# Mutating a minibinder against dUTP diphosphatase

The target was dUTP diphosphatase from Lactobacillaceae.

Target sequence: MERHFEPIAGYTGPMPQRATAYSAGYDIAAAGTVVIKPGKIVLIPTGIKAKLGPYEYLELVSRSSLPRKRHLVMPNSIGIIDSDYHPHEIMGQFWNIGQVPAVINAGDRIMQGIFRSYLLTDDDTATGARSGGFGSTGGN

Starting minibinder: GKTLEEAIEELSGEEEETLEIARKYAREDAEDEGYTPEEEEERYEEAAEAIRKYIRRLLEEWIAANQ

The predicted pose of the binder on its target:
């Protein structure tokens, strides 16, 4: 069974780590410094990818300080990283709902990832291979 | 439409406001995370560099769109 984070080529920033022995999530940092204009939605590169076991996903949730201090929210509520997303870079999708630009420094923790398992319906028929990166399997 | 001079003035104002916000964030982060004054300044300068590049890109895009 393989479950781990890997850096993309050239990334030398922090790798995801849990803050304490009882933390559920792995802290995920921004790979670079970005400016987010009011009202804009951006994808923030993280420099990392994740290998998952079958029937697992990585649940991405924002840090609680981002909406309070920076007015940044995840417009998709949470991120869902499927097991076949690898080897694509994990991206943090954020929306600036404030009236001023937001700034995130490289290395700032922007979200946490929690490894989870999932179940299927008894009539599941999905068998297709993934063809692309973020959002390519879910559409609507 | 907006003249080039007006676009520059607007972007200059946005840059100044955003740099001020970055200074506030750097101070706030230093208080929250315990950064030294040197680390706080380094973080501010890194954000400031990104802000200046962002503003330059916006001006370049405006010029390209308005010829």
């Amino acid at each position: 069974m393989e479950r781990h984070f890997e850096p993309i080529a050239g990334y030398t920033g922090p790798m995801p780590q849990r803050a304490t022995a009882y933390s559920a999530g792995y802290d995920i940092a921004a790979a670079g410094t970005v400016v987010i204009k009011p009202g804009k939605i951006v994808l923030i590169p993280t420099g990392i990818k994740a290998k998952l076991g079958p029937y697992e996903y990585l649940e991405l949730v924002s840090r609680s300080s981002l909406p309070r201090k920076r007015h940044l929210v995840m417009p998709n509520s949470i991120g869902i990283i499927d097991s076949d997303y690898h080897p694509h870079e994990i991206m943090g999708q954020f929306w600036n709902i404030g009236q001023v630009p937001a700034v995130i420094n490289a290395g700032d923790r922007i979200m946490q990832g929690i490894f989870r398992s999932y179940l299927l319906t008894d009539d599941d028929t999905a068998t297709g291979a993934r063809s692309g990166g973020f959002g390519s399997t879910g559409g609507n | 439409g907006k003249t080039l001079e007006e676009a520059i003035e607007e972007l200059s104002g946005e840059e100044e406001e955003t740099l001020e916000i970055a200074r506030k964030y750097a101070r706030e982060d230093a208080e929250d995370e315990g950064y030294t004054p040197e680390e706080e300044e380094e973080r501010y300068e890194e954000a400031a560099e990104a802000i200046r590049k962002y503003i330059r890109r916006l001006l370049e895009e405006w010029i390209a769109a308005n010829q």

All structures and outcomes here were computed by a prediction model, and none was confirmed by experiment.

## Step 1: D32H+Y54R

In the starting design, Asp32 formed a salt bridge with target Lys69, and Tyr54 rested on target Val35. The variant came out far behind in the prediction. It could not be placed confidently on the target, leaving its contacts unknown. Losing the negative charge, the aromatic packing or both may have been responsible.

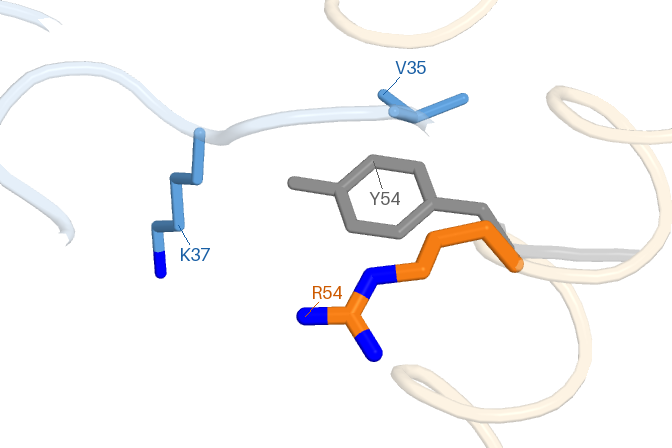
Y54R, overlaid on the earlier design's pose beside target Val35 and Lys37, with the old side chain gray, the new one orange and target residues blue. Here and below, any dashes link polar atoms that lie close in one sampled model; the discussion ignores those that don't recur across predictions.

## Step 2: E17K+Y54T

Glu17, on the binder's first helix, only grazed target Val100, while Tyr54, on the second, covered target Val35. The modelled interface deteriorated, and no reliable pose emerged. Threonine probably lacked the reach of the tyrosine ring, though the charge reversal at position 17 could also have contributed.

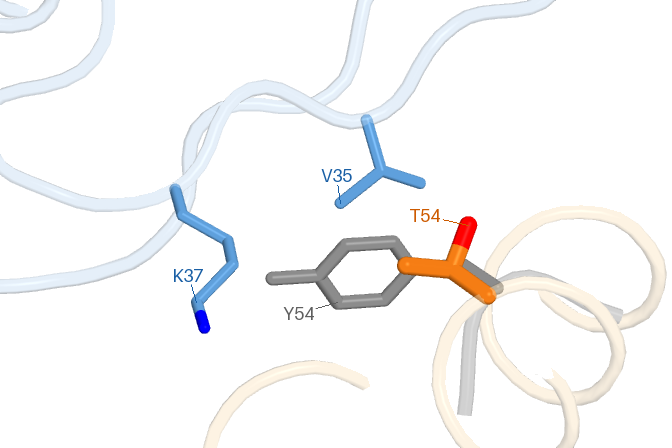
Y54T near target Val35 and Lys37.

## Step 3: D29E+R43P

Binder Asp29 paired with target Arg70 and lay near the like charge of target Asp108. Binder Arg43 formed a salt bridge with that aspartate and met target Asn105 through packing and a backbone hydrogen bond. The prediction put this variant far behind, with its placement uncertain. Proline removed a positive charge and may have distorted the second helix, while the longer glutamate may have misplaced its carboxylate.

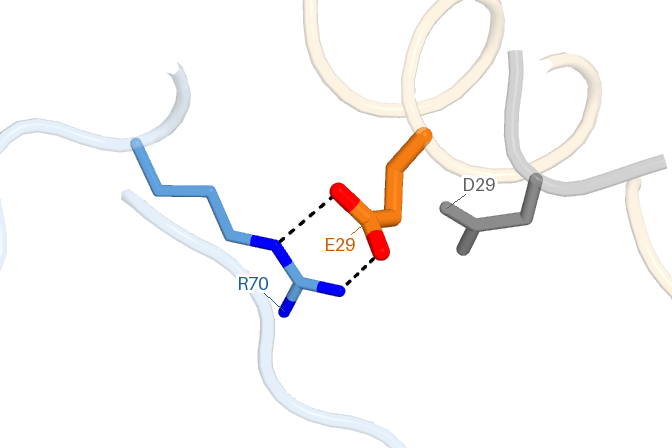
D29E beside target Arg70.

## Step 4: E17M+A47L

Both original residues made only light contact, Glu17 with target Val100 and Ala47 with target Thr33, Val103 and Asn105. The modelled interface deteriorated sharply. There was no dependable pose to inspect, but leucine may have been too bulky for the space around alanine.

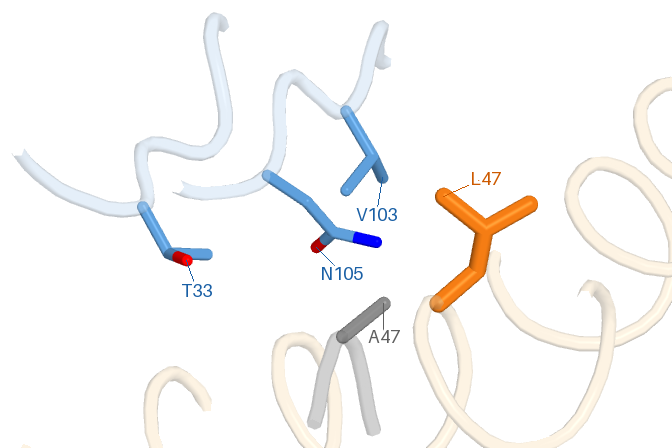
A47L among target Thr33, Val103 and Asn105.

## Step 5: R43V+A47G

These mutations shortened Arg43, which engaged target Asn105 and Asp108, and Ala47, which brushed the target a helical turn away. The design fell far behind in the prediction and found no settled position. Valine could not keep the salt bridge, and both new residues suit helices less well than those they replaced.

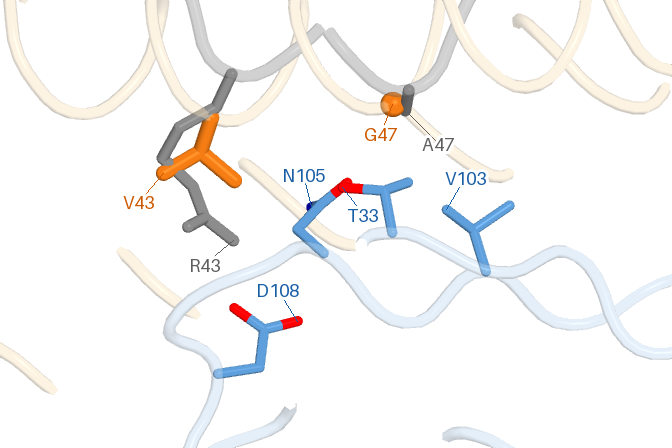
A47G and R43V with target Thr33, Val103, Asn105 and Asp108.

## Step 6: E14F+E28K+D29N

Along the binder's first helix, Glu14 skimmed target Pro101, Glu28 had no lasting contact, and Asp29 paired with target Arg70. This combination came out behind in the prediction. Its binding mode was unresolved, but neutralizing Asp29 and adding a lysine next to it plausibly suited that basic region poorly.

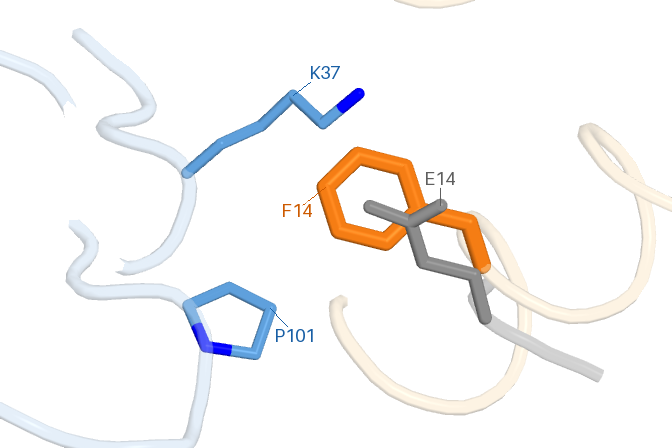
E14F with target Lys37 and Pro101.

## Step 7: D29E+A50L

This step lengthened Asp29, the partner of target Arg70, and enlarged Ala50, which sat against target Thr33. A large deterioration of the modelled interface followed, without a trustworthy pose. Glutamate at position 29 had now appeared in two setbacks, hinting that charge alone was insufficient, although each included another mutation.

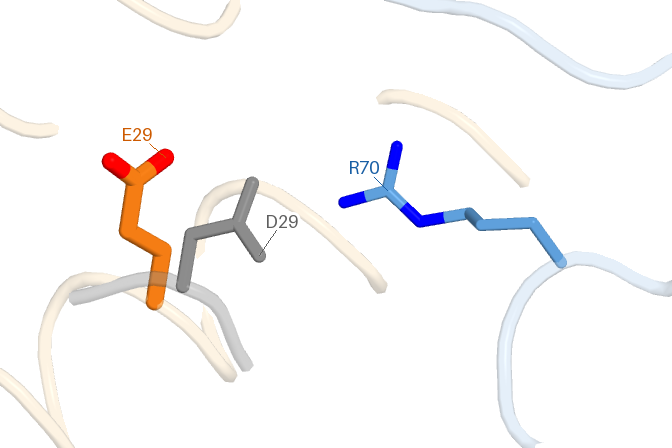
D29E near target Arg70, overlaid on the earlier design's pose.

## Step 8: E28W+D29W

Tryptophans replaced Glu28, which had no steady partner, and Asp29, which bridged to target Arg70. The variant finished far behind in the prediction, leaving the starting design as the running best. The model could not position it reliably. Two bulky rings were probably a poor substitute for acids beside the target's positive charges.

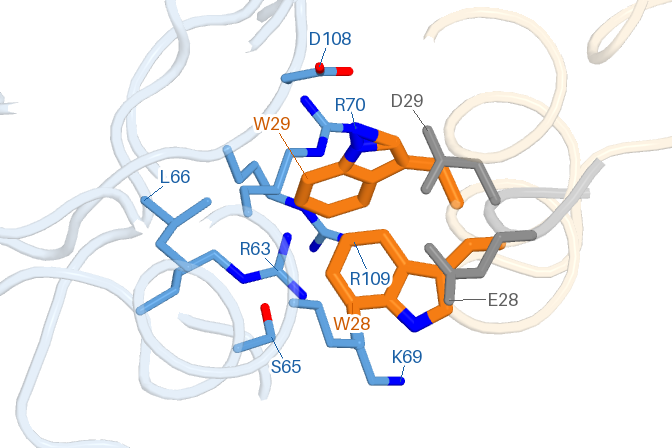
D29W and E28W with nearby target residues, including Arg63, Lys69, Arg70 and Arg109.

## Step 9: Y25I+I51L

Binder Tyr25 lay against target Arg70 and Val103, and binder Ile51 touched the same valine. The modelled interface improved, and this design became the running best.

Ile25 packed against target Lys69 and Arg70, while Leu51 reached target Pro101 as well as Val103. New salt bridges joined binder Asp29 to target Lys69 and binder Glu33 to target Arg63. In exchange, binder Ala50 and Arg43 lost their packing on target Thr33 and Asn105, respectively, and Arg43 now lay near the like charge of target Arg70. The smaller residue at position 25 may have let the helix's acids approach the basic patch, though neither mutation was tested alone.

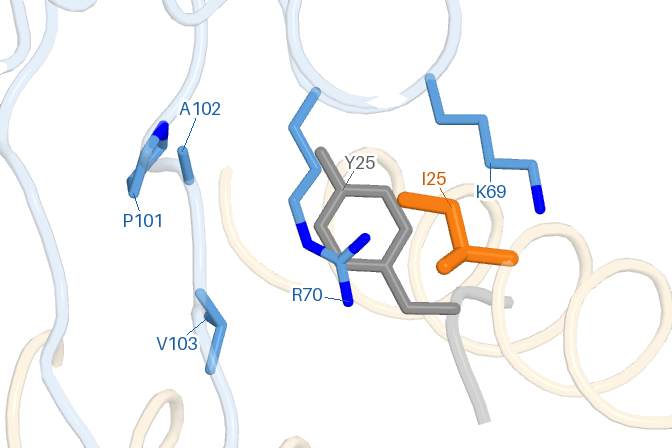
Y25I with target Lys69, Arg70, Pro101, Ala102 and Val103.

## Step 10: E17L+R43M+L58V

In the new running best, Glu17 grazed target Val100, Leu58 grazed target Lys37, and Arg43 held target Asn105 and Asp108. The prediction placed the variant far behind.

Leu17 packed on target Val100 and binder Glu28 gained a salt bridge with target Lys69, while Val58 had no steady contact. Met43 kept the backbone hydrogen bond to target Asn105 but lost the bridge to target Asp108, a loss that probably outweighed the gains.

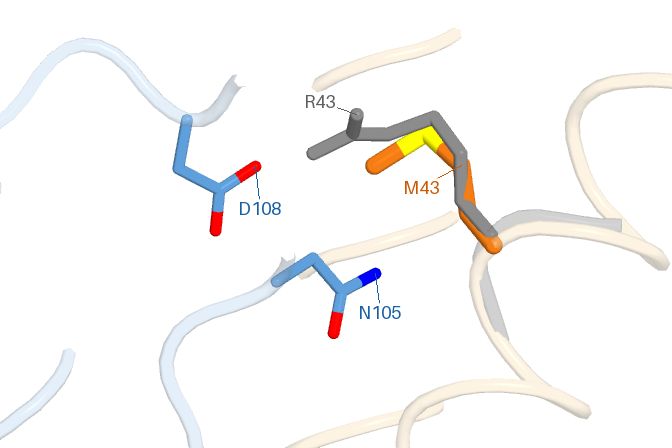
R43M beside target Asn105 and Asp108.

## Step 11: A22L+E46T

Binder Ala22 had no consistent contact, whereas Glu46 hydrogen-bonded to target Thr33 and Asn105. The pair came out far ahead in the prediction and was carried forward.

Leu22 now reached target Val103, and Thr46 packed on target Asn105 without the former hydrogen bonds. Covering a hydrophobic valine may have been worth more than polar bonds that compete with water, but the two contributions were not separated.

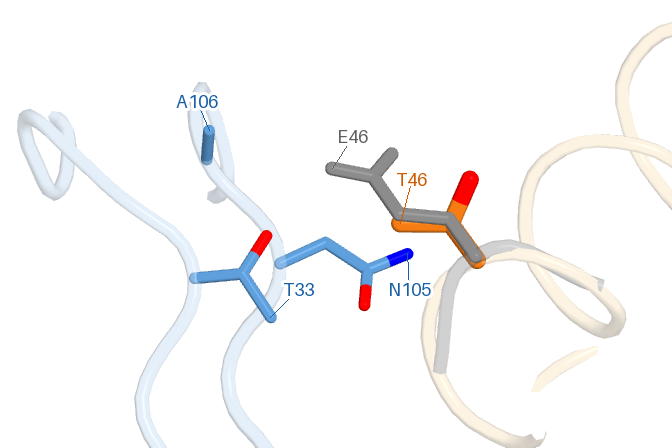
E46T with target Thr33, Asn105 and Ala106.

## Step 12: D29W+R43N

Binder Asp29 bridged to target Lys69 and Arg70, and binder Arg43 to target Asp108. With both replaced, the modelled interface deteriorated greatly and no convincing pose remained. Neither neutral side chain could supply those charge pairs, which likely helped orient the helices.

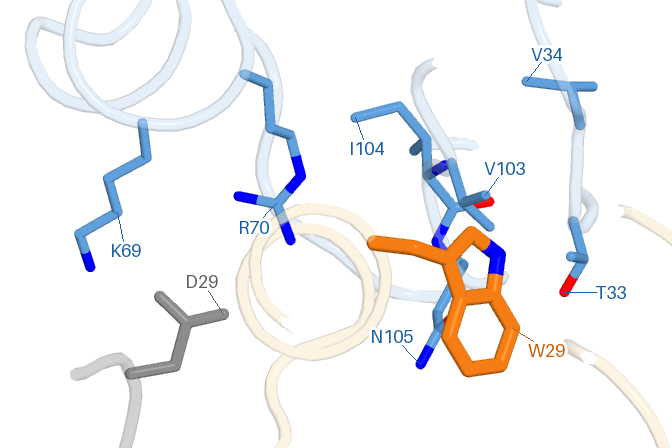
D29W overlaid on the earlier design's pose, with target residues including Lys69, Arg70, Val103 and Asn105.

## Step 13: E14N+T18R

Glu14 and Thr18 of the running best both packed against target Pro101. Their replacement left the design far behind in the prediction.

Arg18 still touched the proline, but Asn14 lost steady contact and binder Glu17 no longer packed on target Val100. A short polar residue and a long charged one seemed a poor match for this nonpolar loop.

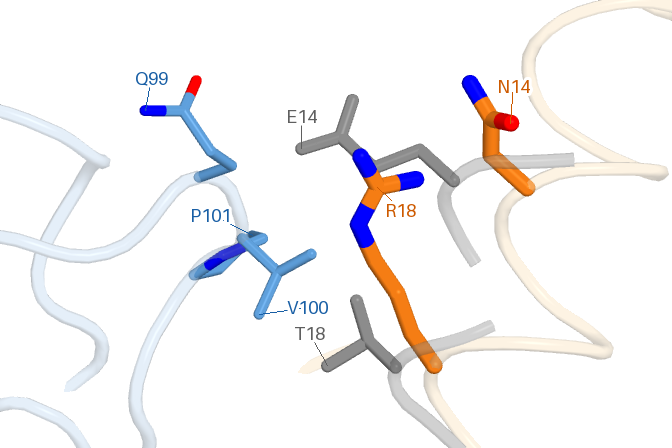
T18R and E14N near target Gln99, Val100 and Pro101.

## Step 14: E14L+A47R

Before mutation, Glu14 lay on target Pro101 and Ala47 on target Val103. The modelled interface deteriorated by a wide margin.

The new contacts did not readily explain this. Leu14 covered target Val100 and Pro101, and Arg47 packed on target Val103 and Asn105 and bridged to target Asp108. However, Arg47 also sat near target Arg70, and binder Tyr54 lost its packing on target Lys37. Repulsion or crowding at position 47 was a possible cause.

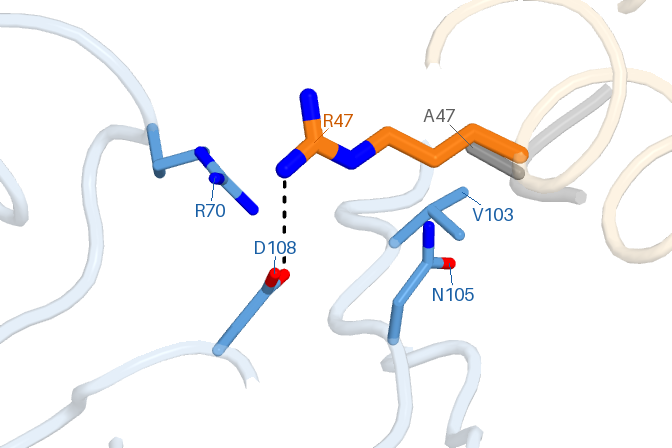
A47R among target Arg70, Val103, Asn105 and Asp108.

## Step 15: I25Q+A47H

Binder Ile25 leaned on target Lys69 and Arg70, and Ala47 on target Val103. This variant trailed far behind in the prediction, with no well-defined pose. Glutamine gave up a branched hydrophobic surface, and histidine may have crowded the site that alanine occupied.

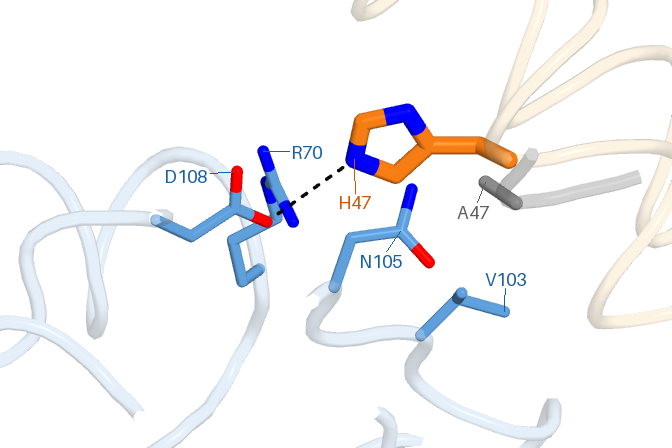
A47H with target Arg70, Val103, Asn105 and Asp108.

## Step 16: R43H+A47F

Rings replaced Arg43, the partner of target Asn105 and Asp108, and Ala47, which touched target Val103. The modelled interface deteriorated severely, and the binder's position was uncertain. Histidine, shorter and mostly neutral, was unlikely to preserve the salt bridge, and phenylalanine probably lacked room.

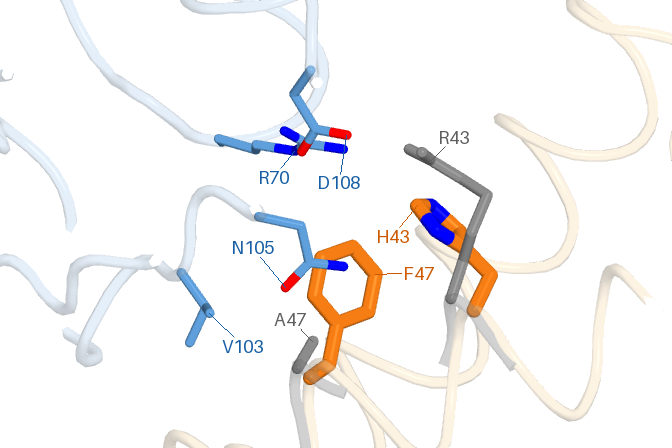
A47F and R43H beside target Arg70, Val103, Asn105 and Asp108.

## Step 17: I25D+T46H

Binder Ile25 contacted target Lys69 and Arg70, while Thr46 rested on target Asn105. In the prediction, the variant landed far behind the running best.

Asp25 kept packing only on target Arg70 and formed no salt bridge. His46 hydrogen-bonded to target Thr33 and packed on both it and Asn105. Position 25 may have needed nonpolar contact with the stems of the basic side chains more than an opposite charge, though a cost from histidine could not be excluded.

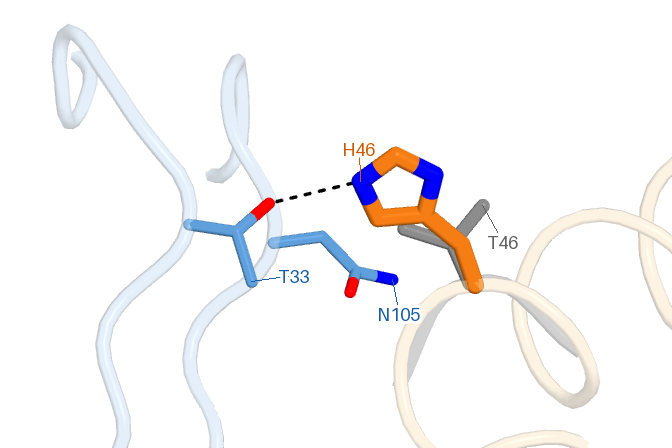
T46H near target Thr33 and Asn105.

## Step 18: G13A+E14L+R57G

Of these binder residues, only Glu14 had a steady partner, target Pro101. The design came out ahead in the prediction and became the running best.

Leu14 packed on target Val100 and Pro101, while Ala13 and Gly57 made no lasting contact. Better hydrophobic coverage of the loop was the likeliest reason, perhaps helped by alanine stabilizing the helix. Because E14L also appeared in step 14, this result pointed to A47R as the probable problem there.

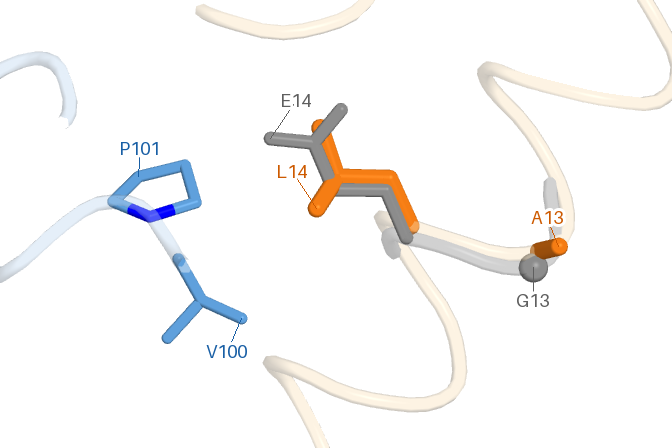
E14L and G13A with target Val100 and Pro101.

## Step 19: I25F+A50G+L51V

Binder Ile25 packed on target Lys69 and Arg70, Leu51 lay on target Pro101, and Ala50 brushed target Thr33, Val35 and Val103. The modelled interface deteriorated steeply, and no pose could be assigned with confidence. Restoring a ring at position 25 may have undone the fit reached in step 9, while glycine and valine could have weakened the second helix and its packing.

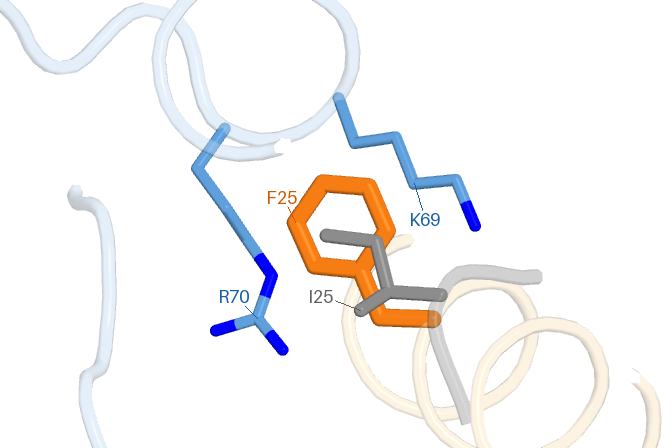
I25F beside target Lys69 and Arg70.

## The final design

The best design came from step 18 and stood far ahead of the start in the prediction, with a confidently modelled interface. It carried G13A+E14L+A22L+Y25I+E46T+I51L+R57G.

Final sequence: GKTLEEAIEELSALEEETLEILRKIAREDAEDEGYTPEEEEERYETAAEALRKYIRGLLEEWIAANQ

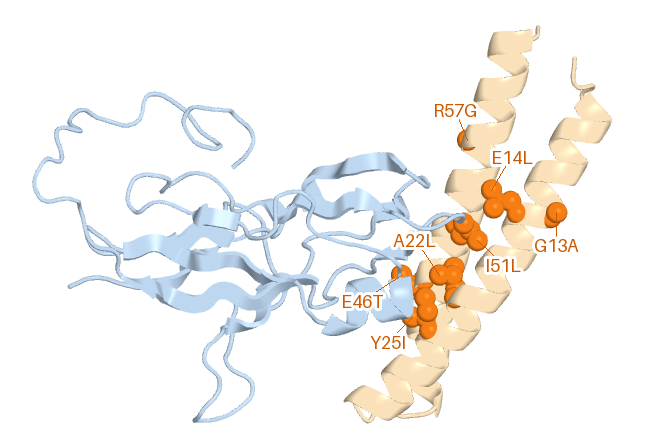
The whole final complex, with the target pale blue, the binder pale orange and side chains that differ from the start as orange spheres.

## What the predictions favored

The predictions favored nonpolar cover for target Val100, Pro101 and Val103. Binder leucines at positions 14, 22 and 51 supplied it, supported by Glu17, Thr18 and Ile21. The ring of binder Tyr54 extended the packing to target Val35 and Lys37, and binder Thr46 sat against target Asn105.

Matched charges carried the rest of the interface. Binder Asp29, Asp32 and Glu33 faced the target's basic patch of Arg63, Lys69, Arg70 and Arg109, with aliphatic Ile25 packed alongside, and binder Arg43 paired with target Asp108.

Every variant that replaced binder Asp29, Arg43, Ala47 or Tyr54 came out behind, as did those exchanging Ile25 for a polar or aromatic residue. Since mutations always came in groups, these preferences remained inferences. On that evidence, the predictions favored keeping the salt bridges, leaving alanine at position 47 and adding aliphatic packing where there was room, while avoiding extra contacts that came at the cost of a charge pair or a close fit.